The target was a winged helix DNA-binding domain-containing protein from Actinomycetota.

Target sequence: MSESPRSPGDRSAASDAPAPAFHELIHSPVRLRICGMLRPADEVEFAVLRDILQLKDANLSKNLKLLAEAGLVDLRKEFSPRRNDARKLTWVTLTDAGHAALASHLAALRAIAEGDPLLGP

Starting minibinder sequence: GEEEREEVRRLAEELSREYPEYRSDLESVLNSPEKFDKAVRKQRGISTLANKEEGIMVFAIVVKAVMAQQ

Predicted starting complex, target first:
Amino acid sequence: MSESPRSPGDRSAASDAPAPAFHELIHSPVRLRICGMLRPADEVEFAVLRDILQLKDANLSKNLKLLAEAGLVDLRKEFSPRRNDARKLTWVTLTDAGHAALASHLAALRAIAEGDPLLGP
Amino acid sequence: GEEEREEVRRLAEELSREYPEYRSDLESVLNSPEKFDKAVRKQRGISTLANKEEGIMVFAIVVKAVMAQQ
Repeated sequence: MSESPRSPGDRSAASDAPAPAFHELIHSPVRLRICGMLRPADEVEFAVLRDILQLKDANLSKNLKLLAEAGLVDLRKEFSPRRNDARKLTWVTLTDAGHAALASHLAALRAIAEGDPLLGP
Repeated sequence: GEEEREEVRRLAEELSREYPEYRSDLESVLNSPEKFDKAVRKQRGISTLANKEEGIMVFAIVVKAVMAQQ
């Protein structure tokens, strides 16, 4: 059986906007930026994510743990199948739940900004 | 390596074409060996695997990060 879930071509589901829903865990300056950076990527190495967002290690680690505990990101340390890359790297991925939560949160923010100020949690 | 640098140059051409607002930043990155090296290193730590559109979006983020280094 070949892999069936999430074939590269099936990422077009974004054509149907999700229902707006405010997500307090994502509505943080740091965590919103983390999710936004992860959205267009398959996975991002921890050090690169830290450098792009200009965060200290402890701050990024704390926020990634909060997102992971909520099921919004995955953290992988030994995933180095090609070329025997450094196996001590930490890679971060936005999960399917994370993608959905971010999309619904952005829709809620847009609705609020566009004149529906009563939309909220 | 050379493959990574060629990929970054290709992404820069695509980004410049599809998102004209990045042209000034791209000229700055491409004309500075130091900024170009930073872009290559950051791009290496991001996997986009199969989707060309997502690769362009990721590279746009890398360009903004290189330009924002204080």

All structures and binding outcomes described here were computed, and they reflect predicted interface quality without experimental support.

## Variant 1: K42L

For the binder carrying K42L, predicted association with the target was disfavored relative to the starting design, which remained the current lead. Lys42, in the binder's third helix, had only grazed target Val48, Asp51 and Ile52. Leucine would seem to suit this partly hydrophobic patch, but the variant could not be placed reliably on the target, leaving no contacts to explain the decline.

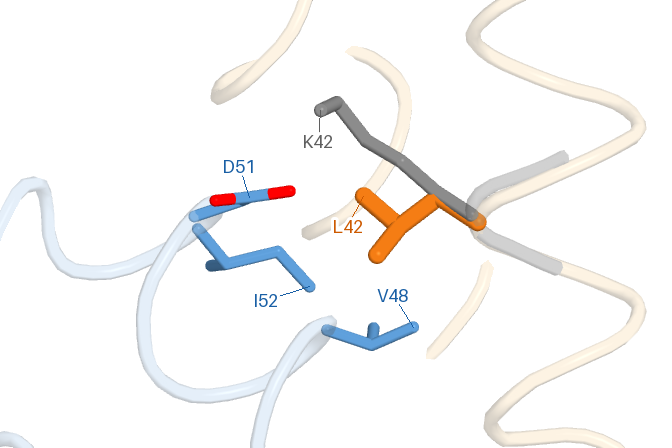
K42L overlaid on the earlier design's pose, with the old side chain in gray, the new one in orange and target Val48, Asp51 and Ile52 in blue. Only one of the repeated predictions is pictured each time, with dashes for its possible hydrogen bonds; some don't hold up in repeat predictions, and the text doesn't count them.

## Variant 2: T48R

Predicted affinity following T48R turned out lower. Thr48 lay in the loop between the binder's third and fourth helices, in marginal contact with target Pro40 and Asp42. Although arginine could in principle pair with the aspartate, no dependable binding mode emerged, suggesting that the loop accommodated the long, charged side chain poorly.

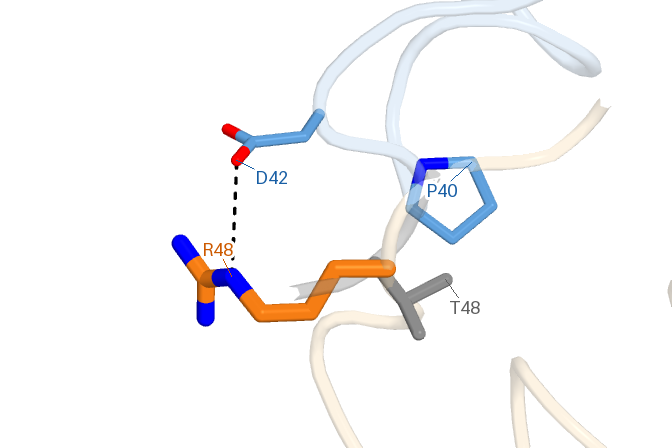
T48R beside target Pro40 and Asp42.

## Variant 3: E54N

Against the target, the E54N variant was predicted to perform far better, and it became the current lead. Glu54, in the binder's fourth helix, had rested against target Pro40. Asparagine kept that contact and added a hydrogen bond to the proline's backbone, for which its amide can act as a donor whereas a charged carboxylate cannot.

Elsewhere, binder Leu49 exchanged its packing against target Asp42 for a backbone hydrogen bond, the backbone of binder Ala50 also bonded to Asp42, and binder Gln69 bonded to the backbone of target Asp51. The shorter, neutral side chain may thus have let the whole interface settle more favorably.

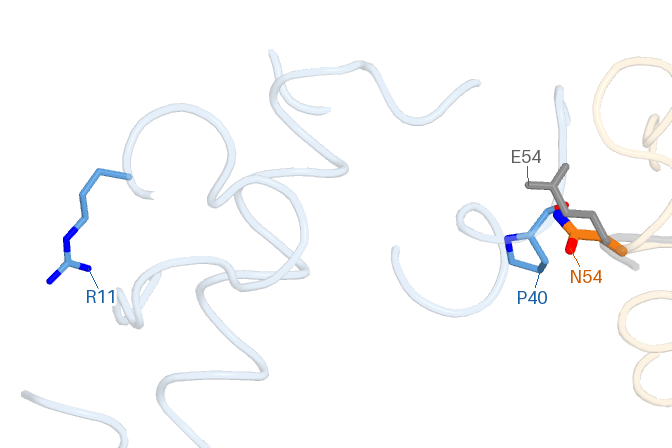
E54N with target Arg11 and Pro40.

## Variant 4: T48N

Versus the current lead, T48N was predicted to bind far worse. The loop threonine had brushed target Pro40, Ala41 and Asp42, whereas asparagine kept only a faint contact with Asp42. Such light contacts hardly explained so large a decline, and the branched threonine may instead have helped to shape the loop.

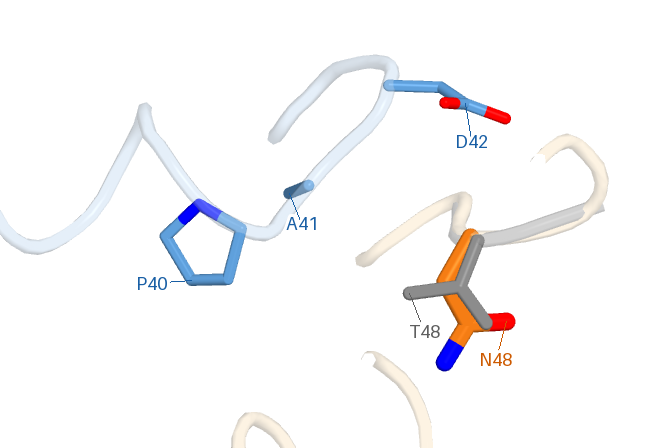
T48N near target Pro40, Ala41 and Asp42.

## Variant 5: I46R

Introducing I46R into the binder sharply decreased its predicted affinity. Ile46, in the loop, had nestled against target Met37, Val44 and Val48, and with arginine no credible complex was obtained. Placing a charge against this hydrophobic cluster probably carried a desolvation cost while also sacrificing the isoleucine's fit.

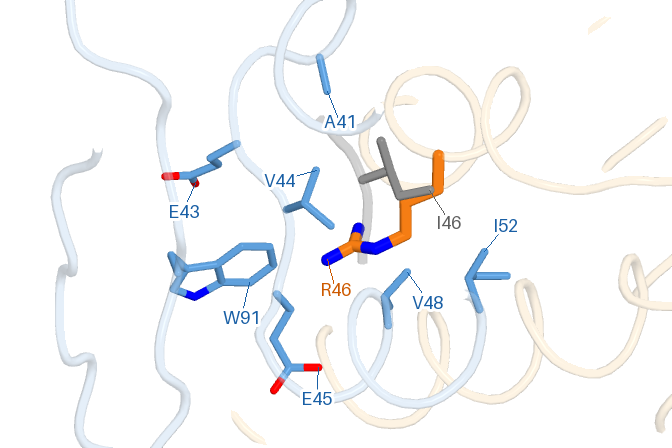
I46R among target residues including Glu43, Val44, Glu45 and Val48.

## Variant 6: N54I+I61V

With N54I+I61V in place, the binder was expected to hold the target much more loosely. Both swaps fell in the fourth helix: one removed the amide that bonded to target Pro40, and the other shortened the side chain lying against target Met37. The variant's position on the target was uncertain, and the effects of the two swaps could not be separated.

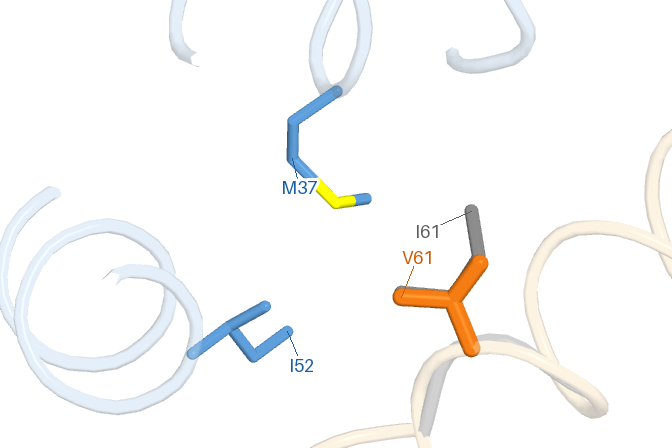
I61V overlaid on the earlier design's pose, with target Met37 and Ile52.

## Variant 7: S47K+N54V

For the binder carrying S47K+N54V, modelled association was strongly disfavored relative to the current lead. In the loop, Lys47 preserved the serine's backbone pairing with target Asp42 and Glu43 and leaned against target Glu43 and Trp91, but lost the side-chain hydrogen bond to Asp42. Binder Val54 scarcely reached target Pro40 and made no bond to it. The hydrogen bonds from binder Leu49, Ala50 and Gln69 also disappeared, and either swap could have been responsible.

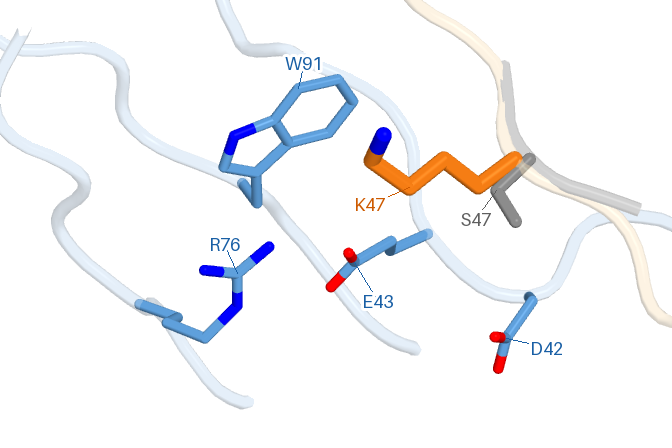
S47K with target Asp42, Glu43, Arg76 and Trp91.

## Variant 8: I46V+S47R

Computed affinity following I46V+S47R was lower. The smaller Val46 retained contact with target Val44 but no longer reached Met37 or Val48. Binder Arg47 kept the backbone pairing, lay against target Glu43 and Trp91, and formed salt bridges with Glu43 and Glu78, although it also approached the like-charged target Arg76. Target Asp42 lost its bonds to the serine side chain and to binder Ala50. The salt bridges apparently did not offset these combined costs.

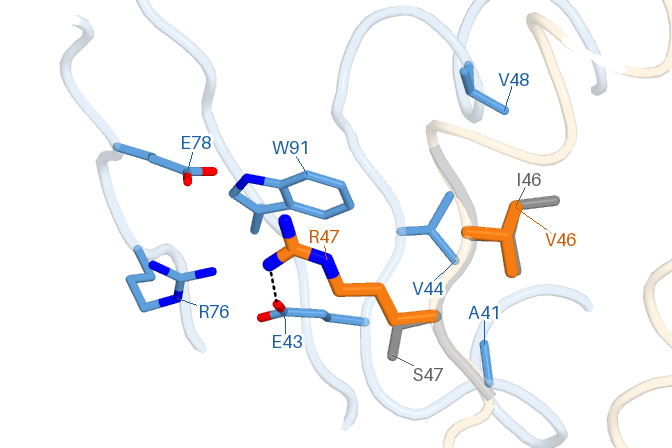
I46V+S47R with target residues including Glu43, Val44, Arg76, Glu78 and Trp91.

## Variant 9: K42Y

The K42Y variant was predicted to perform far worse against the target than the current lead, in which Lys42 lay against target Ile52. With tyrosine, no well-defined complex was found. A rigid aromatic ring may have been too bulky for a site that the flexible lysine could occupy.

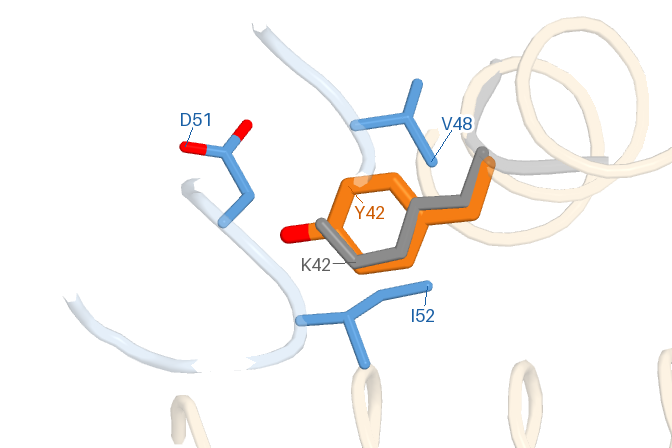
K42Y superposed on the earlier design's pose, beside target Val48, Asp51 and Ile52.

## Variant 10: S47V

Compared with the current lead, S47V was modelled as binding far worse. Valine maintained the backbone pairing and made contact with target Glu43 and Trp91, while binder Ile61 gained contact with target Ile52. However, the serine's hydroxyl bond to target Asp42 was lost, as were the bonds from binder Ala50 and Gln69. Like the lysine and arginine variants, this one suggested that a small polar residue served the loop better than added contact with Trp91.

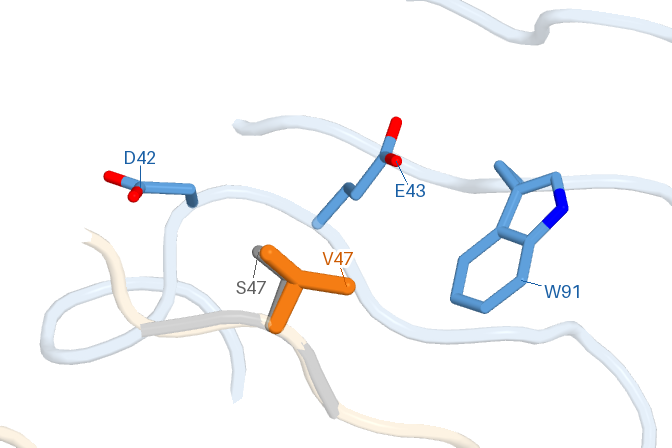
S47V next to target Asp42, Glu43 and Trp91.

## Variant 11: I46L

Introducing I46L greatly reduced the binder's computed affinity. Leucine matches isoleucine in size and is similarly hydrophobic, yet the contacts with target Met37, Val44 and Val48 gave way to an unresolved binding mode. Together with the arginine and valine variants, this implied that the site depended on side-chain shape as well as nonpolar character.

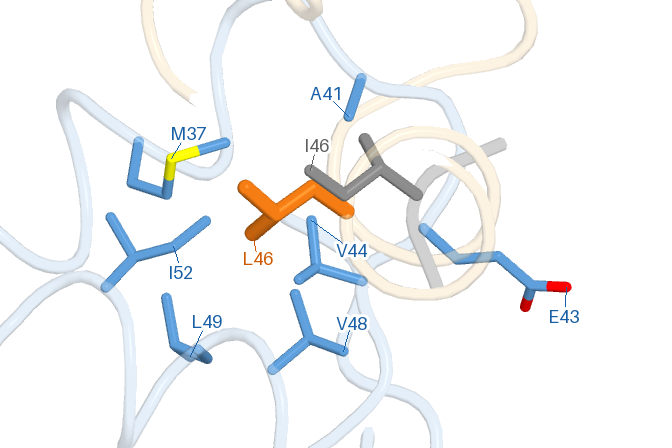
I46L overlaid on the earlier design's pose, among target residues including Met37, Val44 and Val48.

## Variant 12: A50V

Once A50V was introduced, the binder was predicted to bind much more loosely. Ala50, in the loop, had bonded to target Asp42 through its backbone, and the valine variant could not be positioned with any certainty. Since valine offers the same backbone groups, its extra bulk plausibly obstructed the loop's close approach.

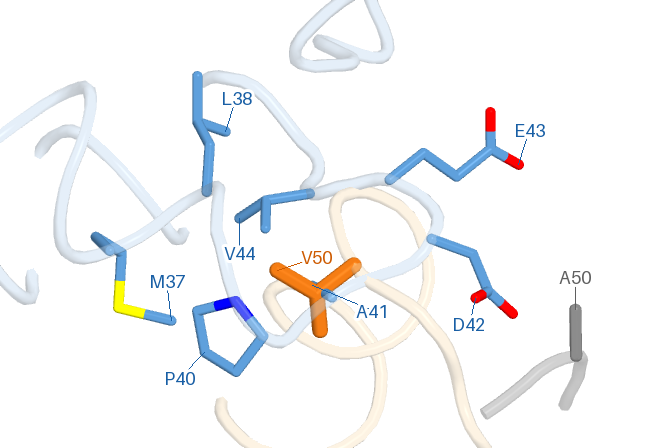
A50V superposed on the earlier design's pose, with target residues including Pro40, Ala41 and Asp42.

## Variant 13: T48I+Q69H

With T48I+Q69H, predicted association was heavily disfavored relative to the current lead. Ile48 reproduced the threonine's glancing contacts with target Pro40, Ala41 and Asp42. Near the end of the binder's fourth helix, His69 rested on target Gln54 instead of bonding to the backbone of target Asp51. That lost bond was the clearest change, although a cost from altering the loop could not be excluded.

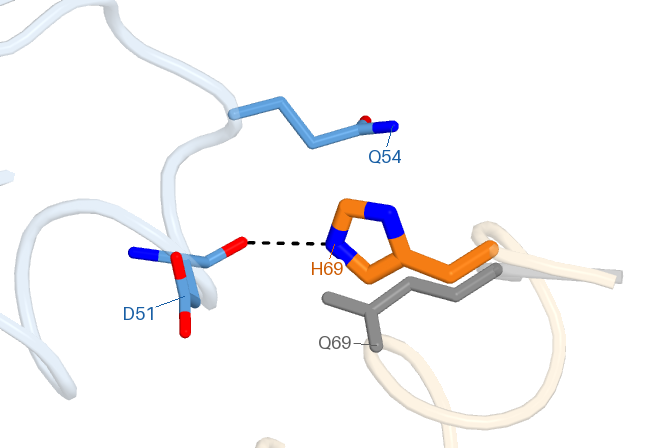
Q69H beside target Asp51 and Gln54.

## Variant 14: K38S+N54E

Modelled affinity after K38S+N54E proved lower. Neither lysine nor serine at position 38, in the binder's third helix, engaged the target consistently. The restored Glu54 touched target Pro40 without bonding to it, and the Ser47 side chain and the Leu49 and Ala50 backbones lost their bonds to target Asp42, with Leu49 returning to simple packing. This largely reversed the changes seen with E54N, making the reversion the likelier cause, although K38S was not tested alone.

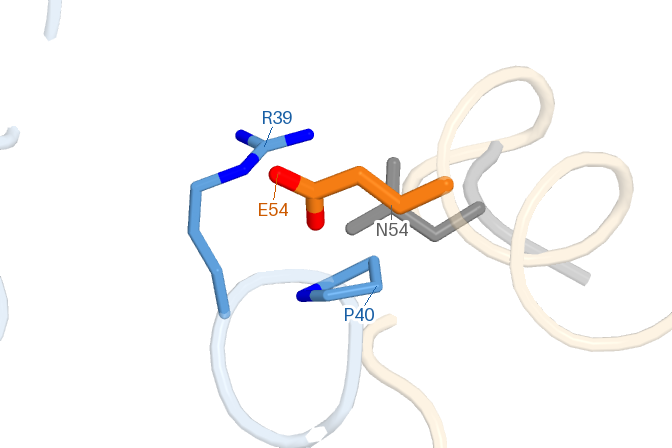
N54E with target Arg39 and Pro40.

## Variant 15: G45Y

Against the target, the G45Y variant was computed to perform far worse than the current lead. Gly45, at the end of the binder's third helix, had formed a main-chain hydrogen bond with the backbone of target Glu45. Tyrosine yielded no trustworthy arrangement of the two proteins. Glycine permits close approach and unusual backbone angles, and either property may have been needed here.

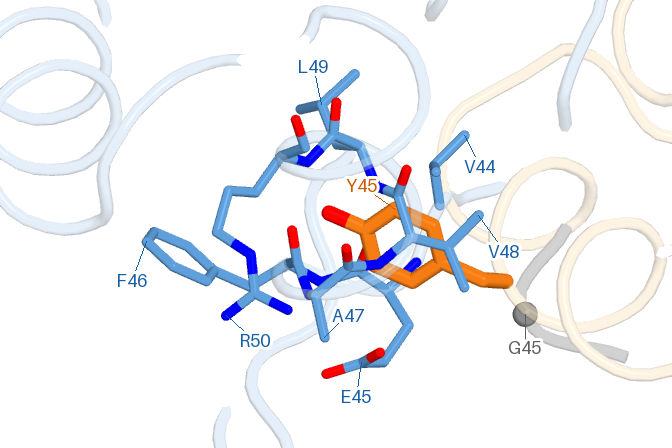
G45Y overlaid on the earlier design's pose, with target residues Val44 through Arg50.

## Variant 16: L49G

Versus the current lead, L49G was predicted to bind better, and the swap was carried forward alongside E54N. Gly49 kept the loop's backbone hydrogen bond to target Asp42. However, the bonds from the binder's Ser47 side chain and Ala50 backbone to Asp42 were lost, as was that from Asn54 to target Pro40. The contacts therefore did not explain the gain, though glycine may have relieved strain in the loop. The result also cautioned against attributing earlier declines solely to those bonds.

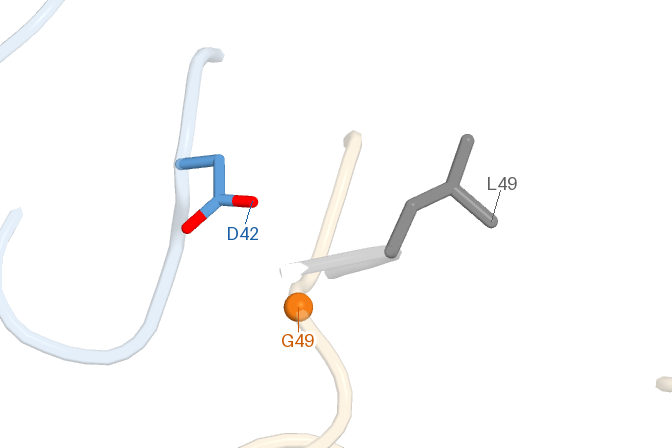
L49G beside target Asp42.

## Variant 17: R41L

Introducing R41L into the binder caused a large fall in predicted affinity. Arg41, in the third helix, had only skimmed target Val48, yet the leucine variant had no reliable placement on the target. So slight a contact did not account for the loss, and the arginine may have supported the binder's own structure.

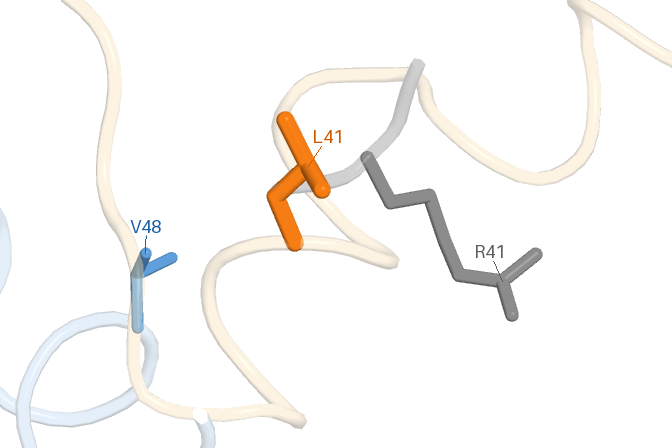
R41L superposed on the earlier design's pose, near target Val48.

## Variant 18: N54Y

With N54Y in place, the binder was expected to bind the target far more loosely. Both asparagine and tyrosine lay against target Pro40, so the contacts offered no direct explanation. Given the glutamate, isoleucine and valine variants, the position appeared to prefer a compact, polar and uncharged side chain.

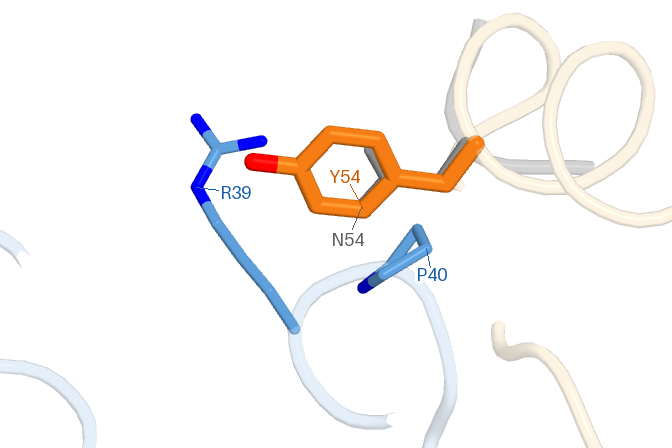
N54Y next to target Arg39 and Pro40.

## Variant 19: K42L+Q43M

For the binder carrying K42L+Q43M, predicted association was favored over the current lead, and both swaps were retained. Where Lys42 had made only light contact with target Val48, Asp51 and Ile52, Leu42 sat firmly against them, as suits a nonpolar side chain beside valine and isoleucine. At the neighboring position in the third helix, neither Gln43 nor Met43 made lasting contact with the target.

K42L alone had been unfavorable in the starting design, so leucine could not be given sole credit. Its fit may have depended on Met43, on the earlier E54N and L49G swaps, or on both.

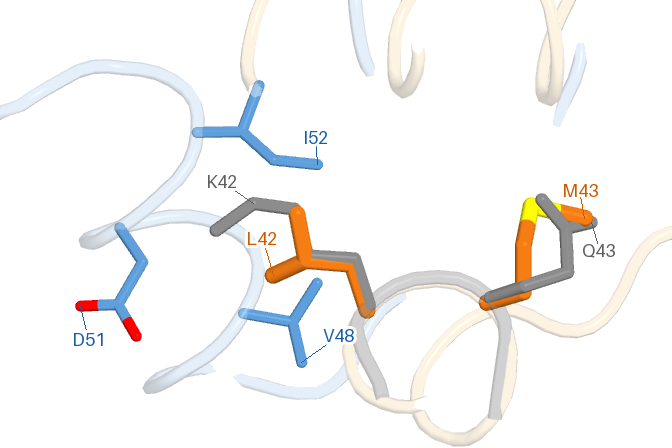
K42L+Q43M with the previous binder overlaid on the new pose, beside target Val48, Asp51 and Ile52.

## The resulting design and the target's preferences

The best design combined K42L+Q43M+L49G+E54N. Its interface was modelled with confidence, and it was predicted to bind far better than the starting design.

Final sequence: GEEEREEVRRLAEELSREYPEYRSDLESVLNSPEKFDKAVRLMRGISTGANKENGIMVFAIVVKAVMAQQ

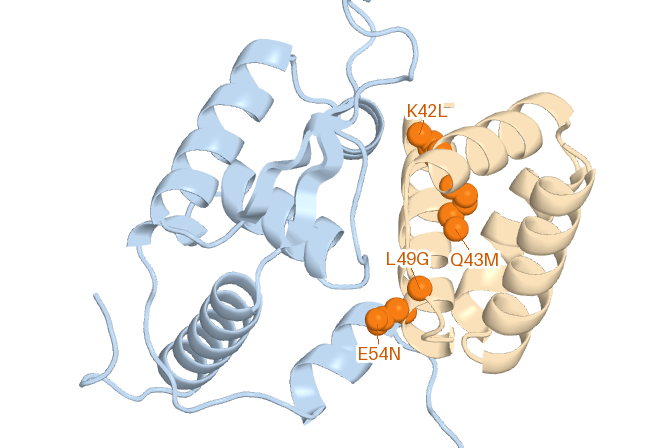
The final complex, with the target in pale blue, the binder in pale orange and the side chains that differ from the start as orange spheres.

The predictions favored a binder whose backbone ran closely along target Asp42 to Glu45. Binder Gly45 paired with Glu45, Ser47 with Asp42 and Glu43, and Gly49 bonded to Asp42. Small residues were preferred at these positions and at Ala50, with threonine at position 48. Within this segment, Ile46 supplied a hydrophobic side chain of apparently specific shape against target Val44 and Val48.

The flanking helices contributed mostly nonpolar contacts. Binder Leu42, accompanied by Met43, covered target Val48, Asp51 and Ile52. In the fourth helix, Met57 and Val58 met target Pro40, Ile61 met target Met37, and Ala65 met target Ile52, although none of these was varied alone. Neutral amides were favored at binder Asn54, beside target Pro40, and less certainly at Gln69, which bonded to the backbone of target Asp51.

The predictions disfavored larger side chains at binder positions 45, 47 and 50, aromatic rings at 42 and 54, a negative charge at 54, and every tested replacement of Arg41, Ile46 or Thr48. Overall, they favored preserving the close fit of the loop over reaching for additional side-chain contacts or salt bridges from it.